# Minibinder variants against an alphaproteobacterial polyhydroxyalkanoic acid system protein

The target is a polyhydroxyalkanoic acid system protein from Alphaproteobacteria.

Target sequence: MAVELGPAKAHLKPSASKGAPPMARPVTVTISHDLGKEEAKTRVREGFDKLKNAMTGGMMFKFSEEWTSEDTLSFTAKGLGQEIAGTIDIFPEHVRIIATLPGLLASLAETVAGKVEKEGKLLLEHK

Starting minibinder: NFSEEEQEMLSEEEELVEKMFKKLYEFLENGDEEAEEEVKEIFMEAYEKGLGPVIMFFYIVYTIRFMLNKSN

Backbone model:
């Protein structure tokens, strides 16, 4: 995992609140699709456009992305003195998203990601 | 391999994160400004609980999932 852990560590928040934060570790989520690589890349690019637009209206988060290779995008998200960074790898039948999170939050993310993978249709169909 | 306290805490935070993503999905699908305001309120609650990094991560995950699964 090649992320900007250093800038996102505790230096953006005052450390006066507590002792050292839990160590960060990577969390991986995989999203299946049957679009093929080129269409999936287009959809991912459009997704980041949506993220930036939805959050531009005075929202708390700033999202940015940079394609670091033909099929890999690096991203950052910043808000309220916190930052995460990660990558998205695009394959013909799936997309892999990796980010580094503080240990307890990484555990939470892994649990939620497992539920999202099992209940994806349910979450998307609750209209 | 989580303790009972970690499992209980994860359950409560899981519900909050899931609630946010239901509203985010409604916003993405319909462009509903009321849904957007509800997402903002849930984001604020989650940030007060120290869930900012998780919220930012899953905002990305759900938006990408939405884009990959939408019909054209």
């Amino acid at each position: 995992m090649a992320v900007e852990l250093g800038p996102a560590k505790a230096h953006l928040k005052p450390s006066a609140s507590k002792g050292a934060p839990p160590m960060a570790r990577p969390v991986t989520v995989t999203i299946s699709h049957d679009l093929g690589k080129e269409e999936a890349k287009t959809r991912v690019r459009e997704g980041f456009d949506k993220l930036k637009n939805a959050m531009t209206g005075g929202m708390m988060f700033k999202f940015s992305e940079e394609w670091t290779s033909e099929d890999t995008l690096s991203f950052t998200a910043k808000g309220l003195g916190q930052e995460i960074a990660g990558t998205i790898d695009i394959f013909p039948e799936h997309v892999r998203i990796i980010a580094t999170l503080p240990g307890l939050l990484a555990s939470l993310a892994e649990t939620v990601a497992g539920k999202v993978e099992k209940e994806g249709k349910l979450l998307l169909e609750h209209k | 391999n989580f303790s009972e306290e970690e499992q209980e805490m994860l359950s409560e935070e899981e519900e909050l994160v899931e609630k946010m993503f239901k509203k985010l999905y409604e916003f993405l699908e319909n462009g509903d400004e009321e849904a957007e305001e509800e997402v903002k309120e849930i984001f604020m609650e989650a940030y007060e609980k120290g869930l900012g990094p998780v919220i930012m991560f899953f905002y990305i995950v759900y938006t990408i999932r939405f884009m990959l699964n939408k019909s054209n």

All structures and binding outcomes described here are computed predictions rather than laboratory measurements.

## 1. Y25F/R65M/M67R

Variant Y25F/R65M/M67R is predicted to preserve affinity relative to the starting design, which remains the incumbent, the best design so far and the parent of the next variant. In binder helix 3, R67 forms a salt bridge with target E46, while M65 extends to target V116 and L123. Binder F25 also meets L123, but packing lost at binder F57 and I64 may offset these additions.

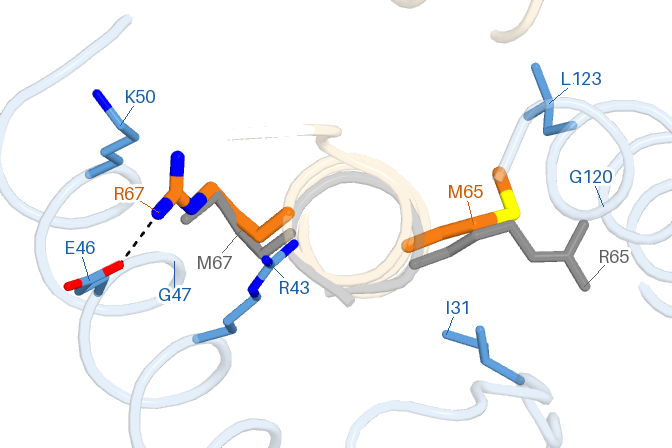
M67R and R65M near target I31, E46 and L123, with old side chains gray, new ones orange and target residues blue. Throughout, dashed lines are the polar contacts of just the one model drawn; the text follows the consensus of the predictions, so the two can differ.

## 2. E29D/M44E

In the model, E29D/M44E renders the binder no more or less sticky toward the target. Binder position 29 has no stable contact in either form. The glutamate at 44 gives up methionine's packing against target M60, suggesting that this contact is dispensable.

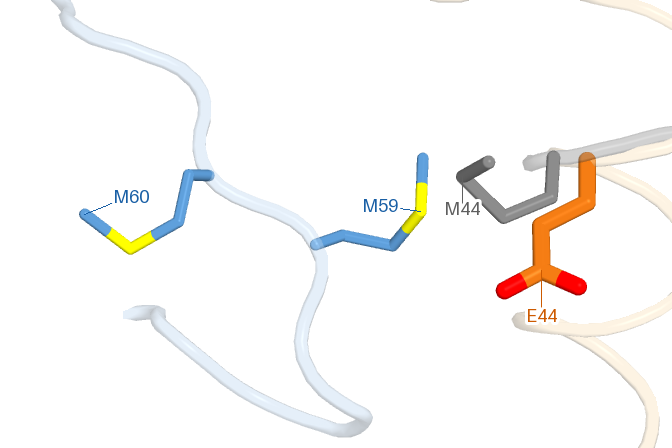
M44E beside target M59 and M60.

## 3. M9V/F66D/N69H

M9V/F66D/N69H keeps predicted affinity unchanged. Binder D66 pairs with the positive charge of target K50, H69 hydrogen-bonds to the backbone of target S32, and V9 has no lasting contact. The new polar interactions bring no net benefit, possibly because binder E14 loses its salt bridge to target K115.

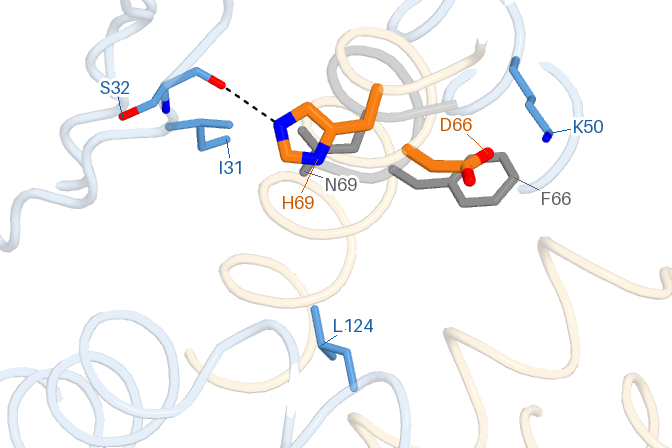
N69H and F66D with target S32 and K50.

## 4. Y47S/N72Y

With Y47S/N72Y present, the binder's grip on the target is expected to hold. Serine at binder position 47 exchanges aromatic packing against target F61, G79 and L80 for a hydrogen bond to Q82. That bond, or the binder's terminal Y72 settling against target R43, may compensate for the missing ring.

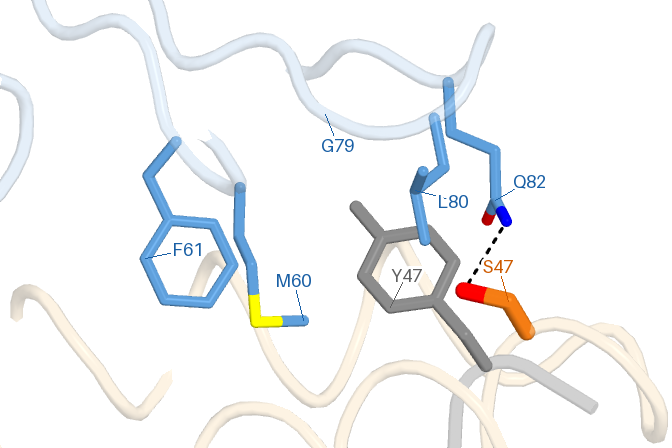
Y47S near target F61, G79, L80 and Q82.

## 5. Y25F/N30E/T63L

Variant Y25F/N30E/T63L is modelled as affinity-preserving. Binder F25 and E30 make no persistent target contact. Leucine at 63 retains threonine's contacts with target G47 and L51 and adds K50, so this helical surface appears to accept a larger nonpolar group without rewarding it.

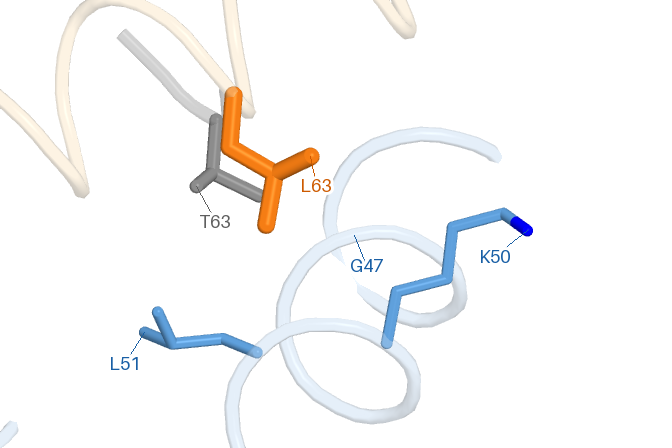
T63L against target G47, K50 and L51.

## 6. E14I/Y59F/R65Q

E14I/Y59F/R65Q leaves the binder about as sticky as the incumbent in the prediction. Binder I14 replaces a salt bridge to target K115 with packing along L108, T111, V112 and K115, plausibly an even trade. Binder F59 shifts from target L51 and M55 toward F61, while Q65 keeps arginine's contact with target I31.

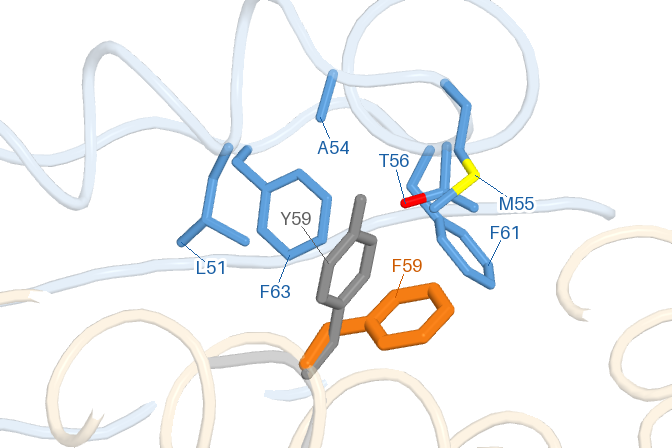
Y59F among target L51, M55, F61 and F63.

## 7. E36P/F43A

The computed effect of E36P/F43A is to leave affinity unchanged. Shortening binder F43 removes its packing against target M55, M60 and F61, and P36 loses glutamate's marginal contact with target A54. The contacts do not explain why losing so much nonpolar surface is tolerated.

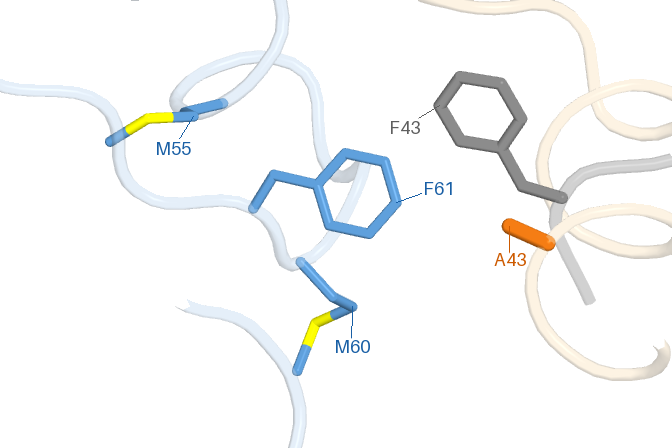
F43A facing target M55, M60 and F61.

## 8. M56L/Y59F

With M56L/Y59F in place, the binder's modelled hold stays steady. Binder L56 reproduces methionine's contacts with the target's strands, including A77 and I84. Binder F59 keeps target M55 and F63 while exchanging L51 for F61. Both mutations conserve hydrophobic bulk, which probably accounts for their tolerance.

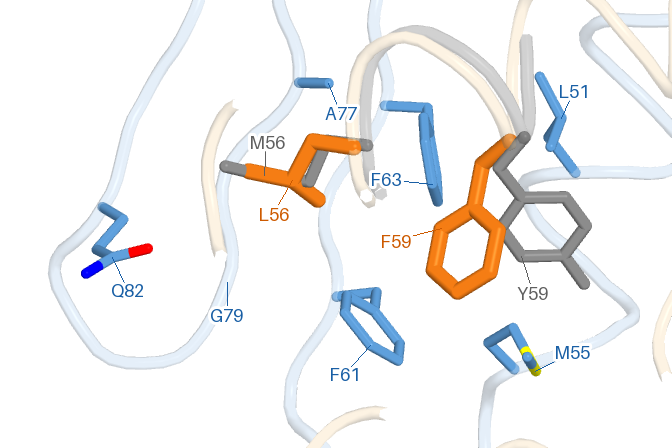
M56L and Y59F near target M55, F61, F63 and A77.

## 9. I64L/M67E/L68D

Variant I64L/M67E/L68D is predicted to be affinity-lowering and is set aside. Binder L68 occupies a pocket formed by target I31, H33, A40 and V95, which D68 abandons, probably because burying a carboxylate there is costly. Binder L64 retains only target G47, and positions 67 and 70 lose their backbone hydrogen bonds to target R43. The end of helix 3 thus disengages, although no single mutation can be blamed.

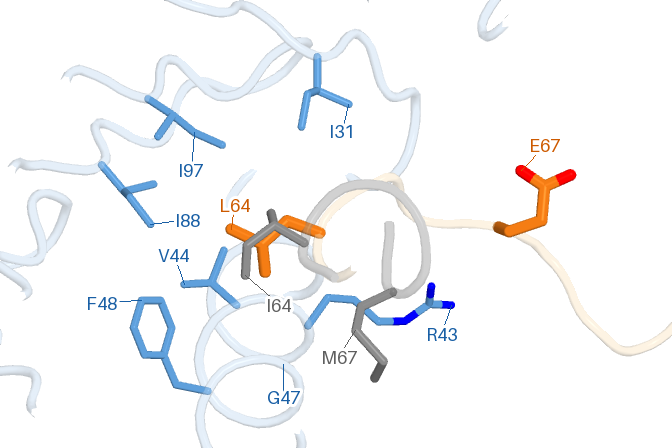
I64L and M67E near target I31, R43, V44 and G47.

## 10. E14M/N30D/I64L

As modelled, E14M/N30D/I64L makes the binder neither more nor less sticky. Binder M14 trades its salt bridge for packing against target L108 and V112, and D30 stays off the interface. Here binder L64 retains target V44, G47 and F48, suggesting that the decline in variant 9 owes more to the two acidic residues.

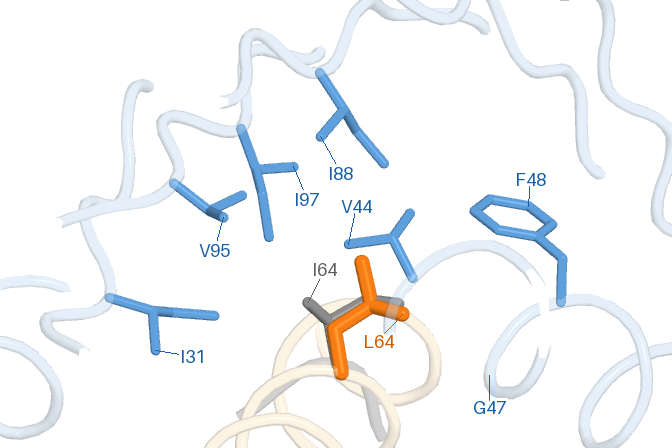
I64L among target I31, V44, G47, F48 and I97.

## 11. E36D/Y59N

E36D/Y59N has essentially no effect on predicted affinity. Binder D36 finds no stable partner, and the small, polar N59 gives up tyrosine's packing against target L51, M55 and F63. Gains elsewhere, including binder F21 against target V116 and binder F57 against target I84, may balance the loss.

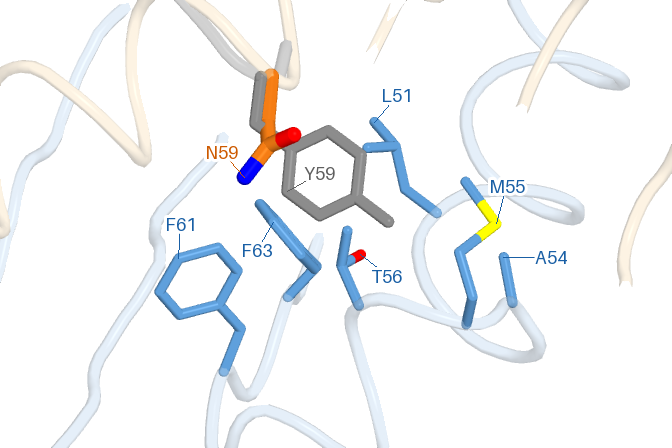
Y59N near target L51, M55, F61 and F63.

## 12. F2Y/E36D

Given F2Y/E36D, the binder's hold is expected to stay the same, leaving the starting design as the incumbent. Binder Y2 loses phenylalanine's contact with target S107, and D36 again has no partner. The contact from the N-terminal loop appears to contribute little.

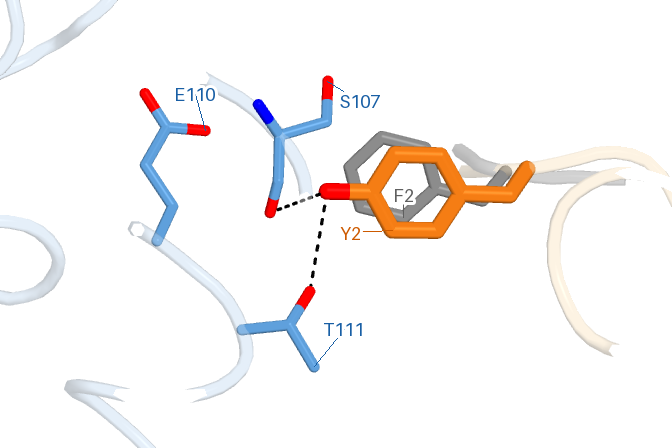
F2Y beside target S107, E110 and T111.

## 13. E36W/R65Q/N69H

Variant E36W/R65Q/N69H is predicted to be strongly affinity-enhancing and becomes the incumbent. Where E36 in binder helix 2 only grazes target A54, the broad indole of W36 covers both A54 and M55. Binder Q65 keeps target I31, while binder H69 and Y59 gain hydrogen bonds to the target backbone at S32 and L51, respectively.

R65Q and N69H each appear in an earlier neutral variant, as do proline and aspartate at 36, neither of which reaches this nonpolar patch. Tryptophan is therefore a plausible contributor, but it is not tested alone, and the gain may require the combination.

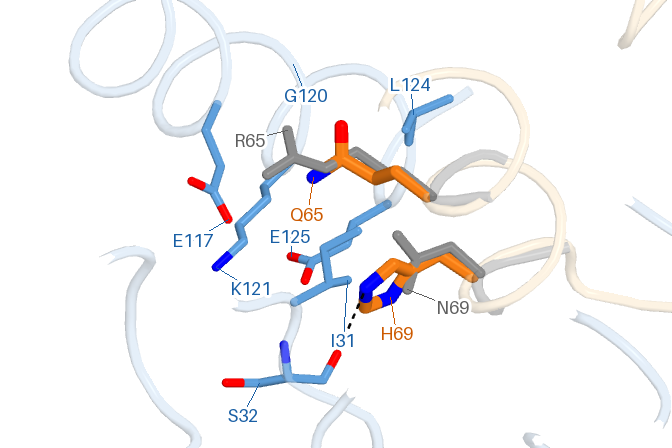
R65Q and N69H near target I31, S32, K121 and L124.

## 14. F21Y/F58N/L68Y

In the prediction, F21Y/F58N/L68Y renders the binder far less sticky than the new incumbent, and it is not retained. Binder N58 forfeits phenylalanine's packing against target A109, V112 and A113. Binder Y21 reaches target L123, and Y68 hydrogen-bonds to the backbone of target A40 but leaves I31. A polar group facing a nonpolar helix, an oversized ring in the leucine pocket, or both could outweigh the added contacts.

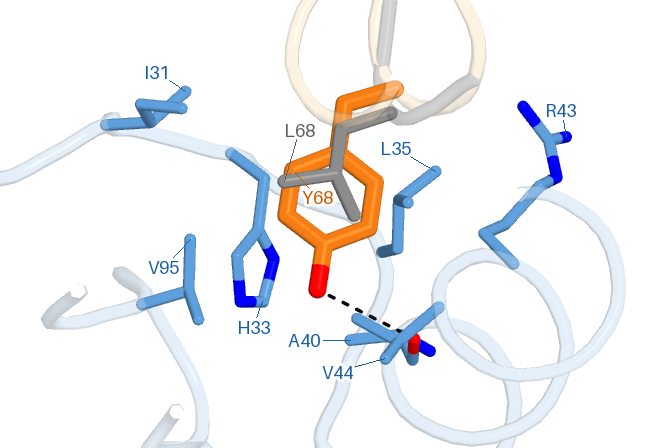
L68Y among target I31, H33, L35, A40 and V95.

## 15. F27L/L68M

F27L/L68M sharply lowers computed affinity, so the incumbent stands. Binder L27 loses the ring's contact with target A54, and binder F43 and Y59 lose interactions with nearby target M55 and L51. Binder M68 exchanges target L35 and V95 for H33 and R43, suggesting a poorer pocket fit than branched leucine. Either site could be responsible.

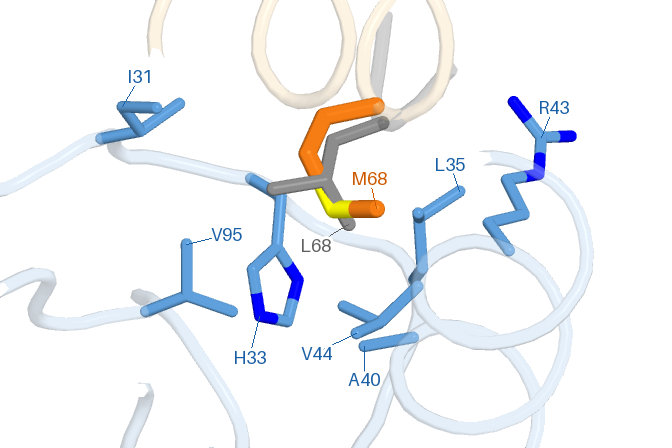
L68M among target I31, H33, L35, R43 and V95.

## 16. L10Y/F27S/G50Y

With L10Y/F27S/G50Y present, the binder's hold is predicted to loosen greatly, and the variant is dropped. Binder Y10 and Y50 only brush the target, as their predecessors do. Binder S27 loses target A54, W36 loses target M55, and the binding pose shifts. This second decline involving binder F27 suggests that its ring supports the patch, although the tyrosines may also disturb the pose.

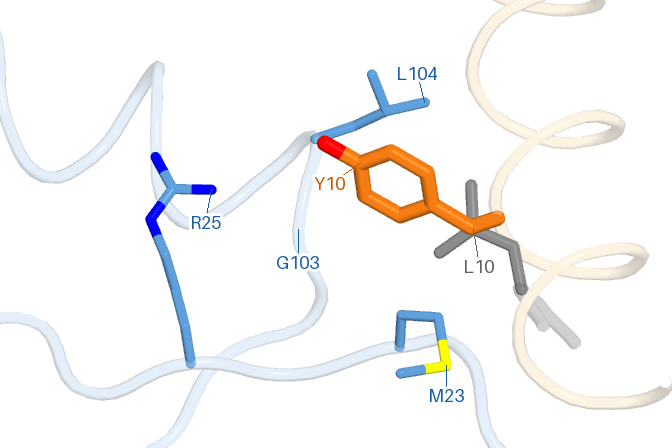
L10Y near target M23, R25, G103 and L104, with the old binder superposed on the new pose.

## 17. E13L/G52L

Variant E13L/G52L is modelled as affinity-enhancing and replaces the incumbent. In binder helix 1, L13 keeps target L108 and adds V112, removing a charge from beside nonpolar side chains. At the start of helix 3, binder L52 packs against target F61, L80 and Q82, where glycine only skims Q82. Both leucines plausibly bury more hydrophobic surface, though their separate contributions are unresolved.

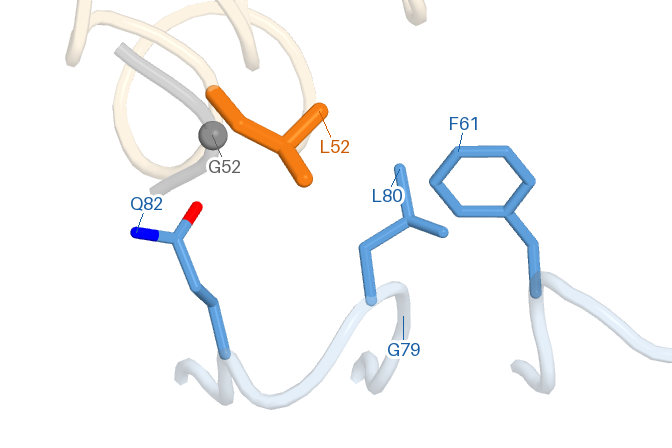
G52L beside target F61, G79, L80 and Q82.

## 18. E18D/W36H/F58Y

E18D/W36H/F58Y leaves the binder no more or less sticky in the model and is not carried forward. Binder D18 loses both a salt bridge to target K121 and a likely repulsion from E119. Binder H36 still covers target A54 and M55, while Y58 packs against the target helix and hydrogen-bonds to its backbone at A109 and A113. Keeping rings at both positions may explain the tolerance.

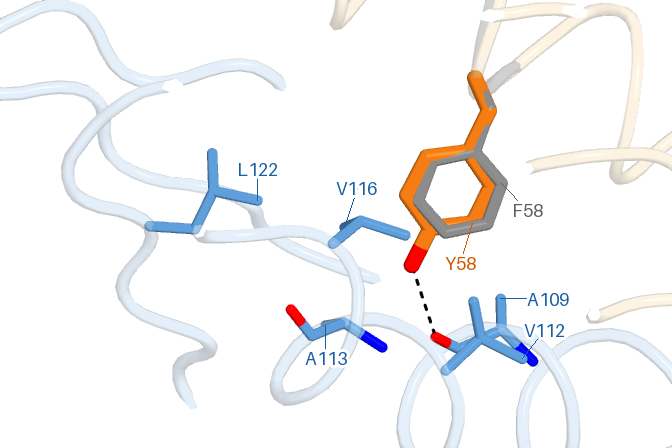
F58Y against target A109, V112, A113 and V116.

## Final design and target preferences

The best design is variant 17, which carries E13L/E36W/G52L/R65Q/N69H. It is predicted to bind far better than the starting design, with a confidently modelled interface.

Final sequence: NFSEEEQEMLSELEELVEKMFKKLYEFLENGDEEAWEEVKEIFMEAYEKGLLPVIMFFYIVYTIQFMLHKSN

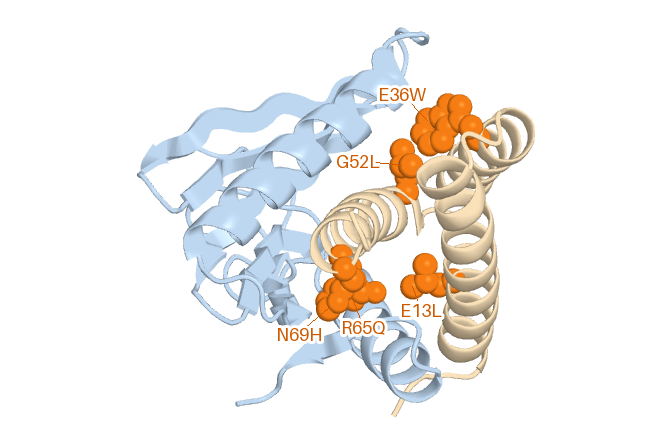
The final complex, with the target pale blue, the binder pale orange and side chains that differ from the start as orange spheres.

The predictions favor a largely hydrophobic binder helix 3, with M56, F57, I60, V61 and I64 against the target's strands and neighboring helices. They favor leucine at binder position 68, an aromatic ring at 58, and rings at both 27 and 36 over the target's A54–M55 patch. Binder leucines at 13 and 52 extend the nonpolar interface, while Q65 and H69 supply hydrogen bonds to the target backbone. Binder positions 14, 43, 44, 47 and 59 appear permissive, at least in the starting background.

The predictions disfavor aspartate, tyrosine or methionine at binder position 68, asparagine at 58, and loss of the ring at 27, although each inference rests on combined mutations. Added salt bridges show no net predicted benefit, whereas both improved variants extend coverage of the target's nonpolar patches while keeping the existing anchors.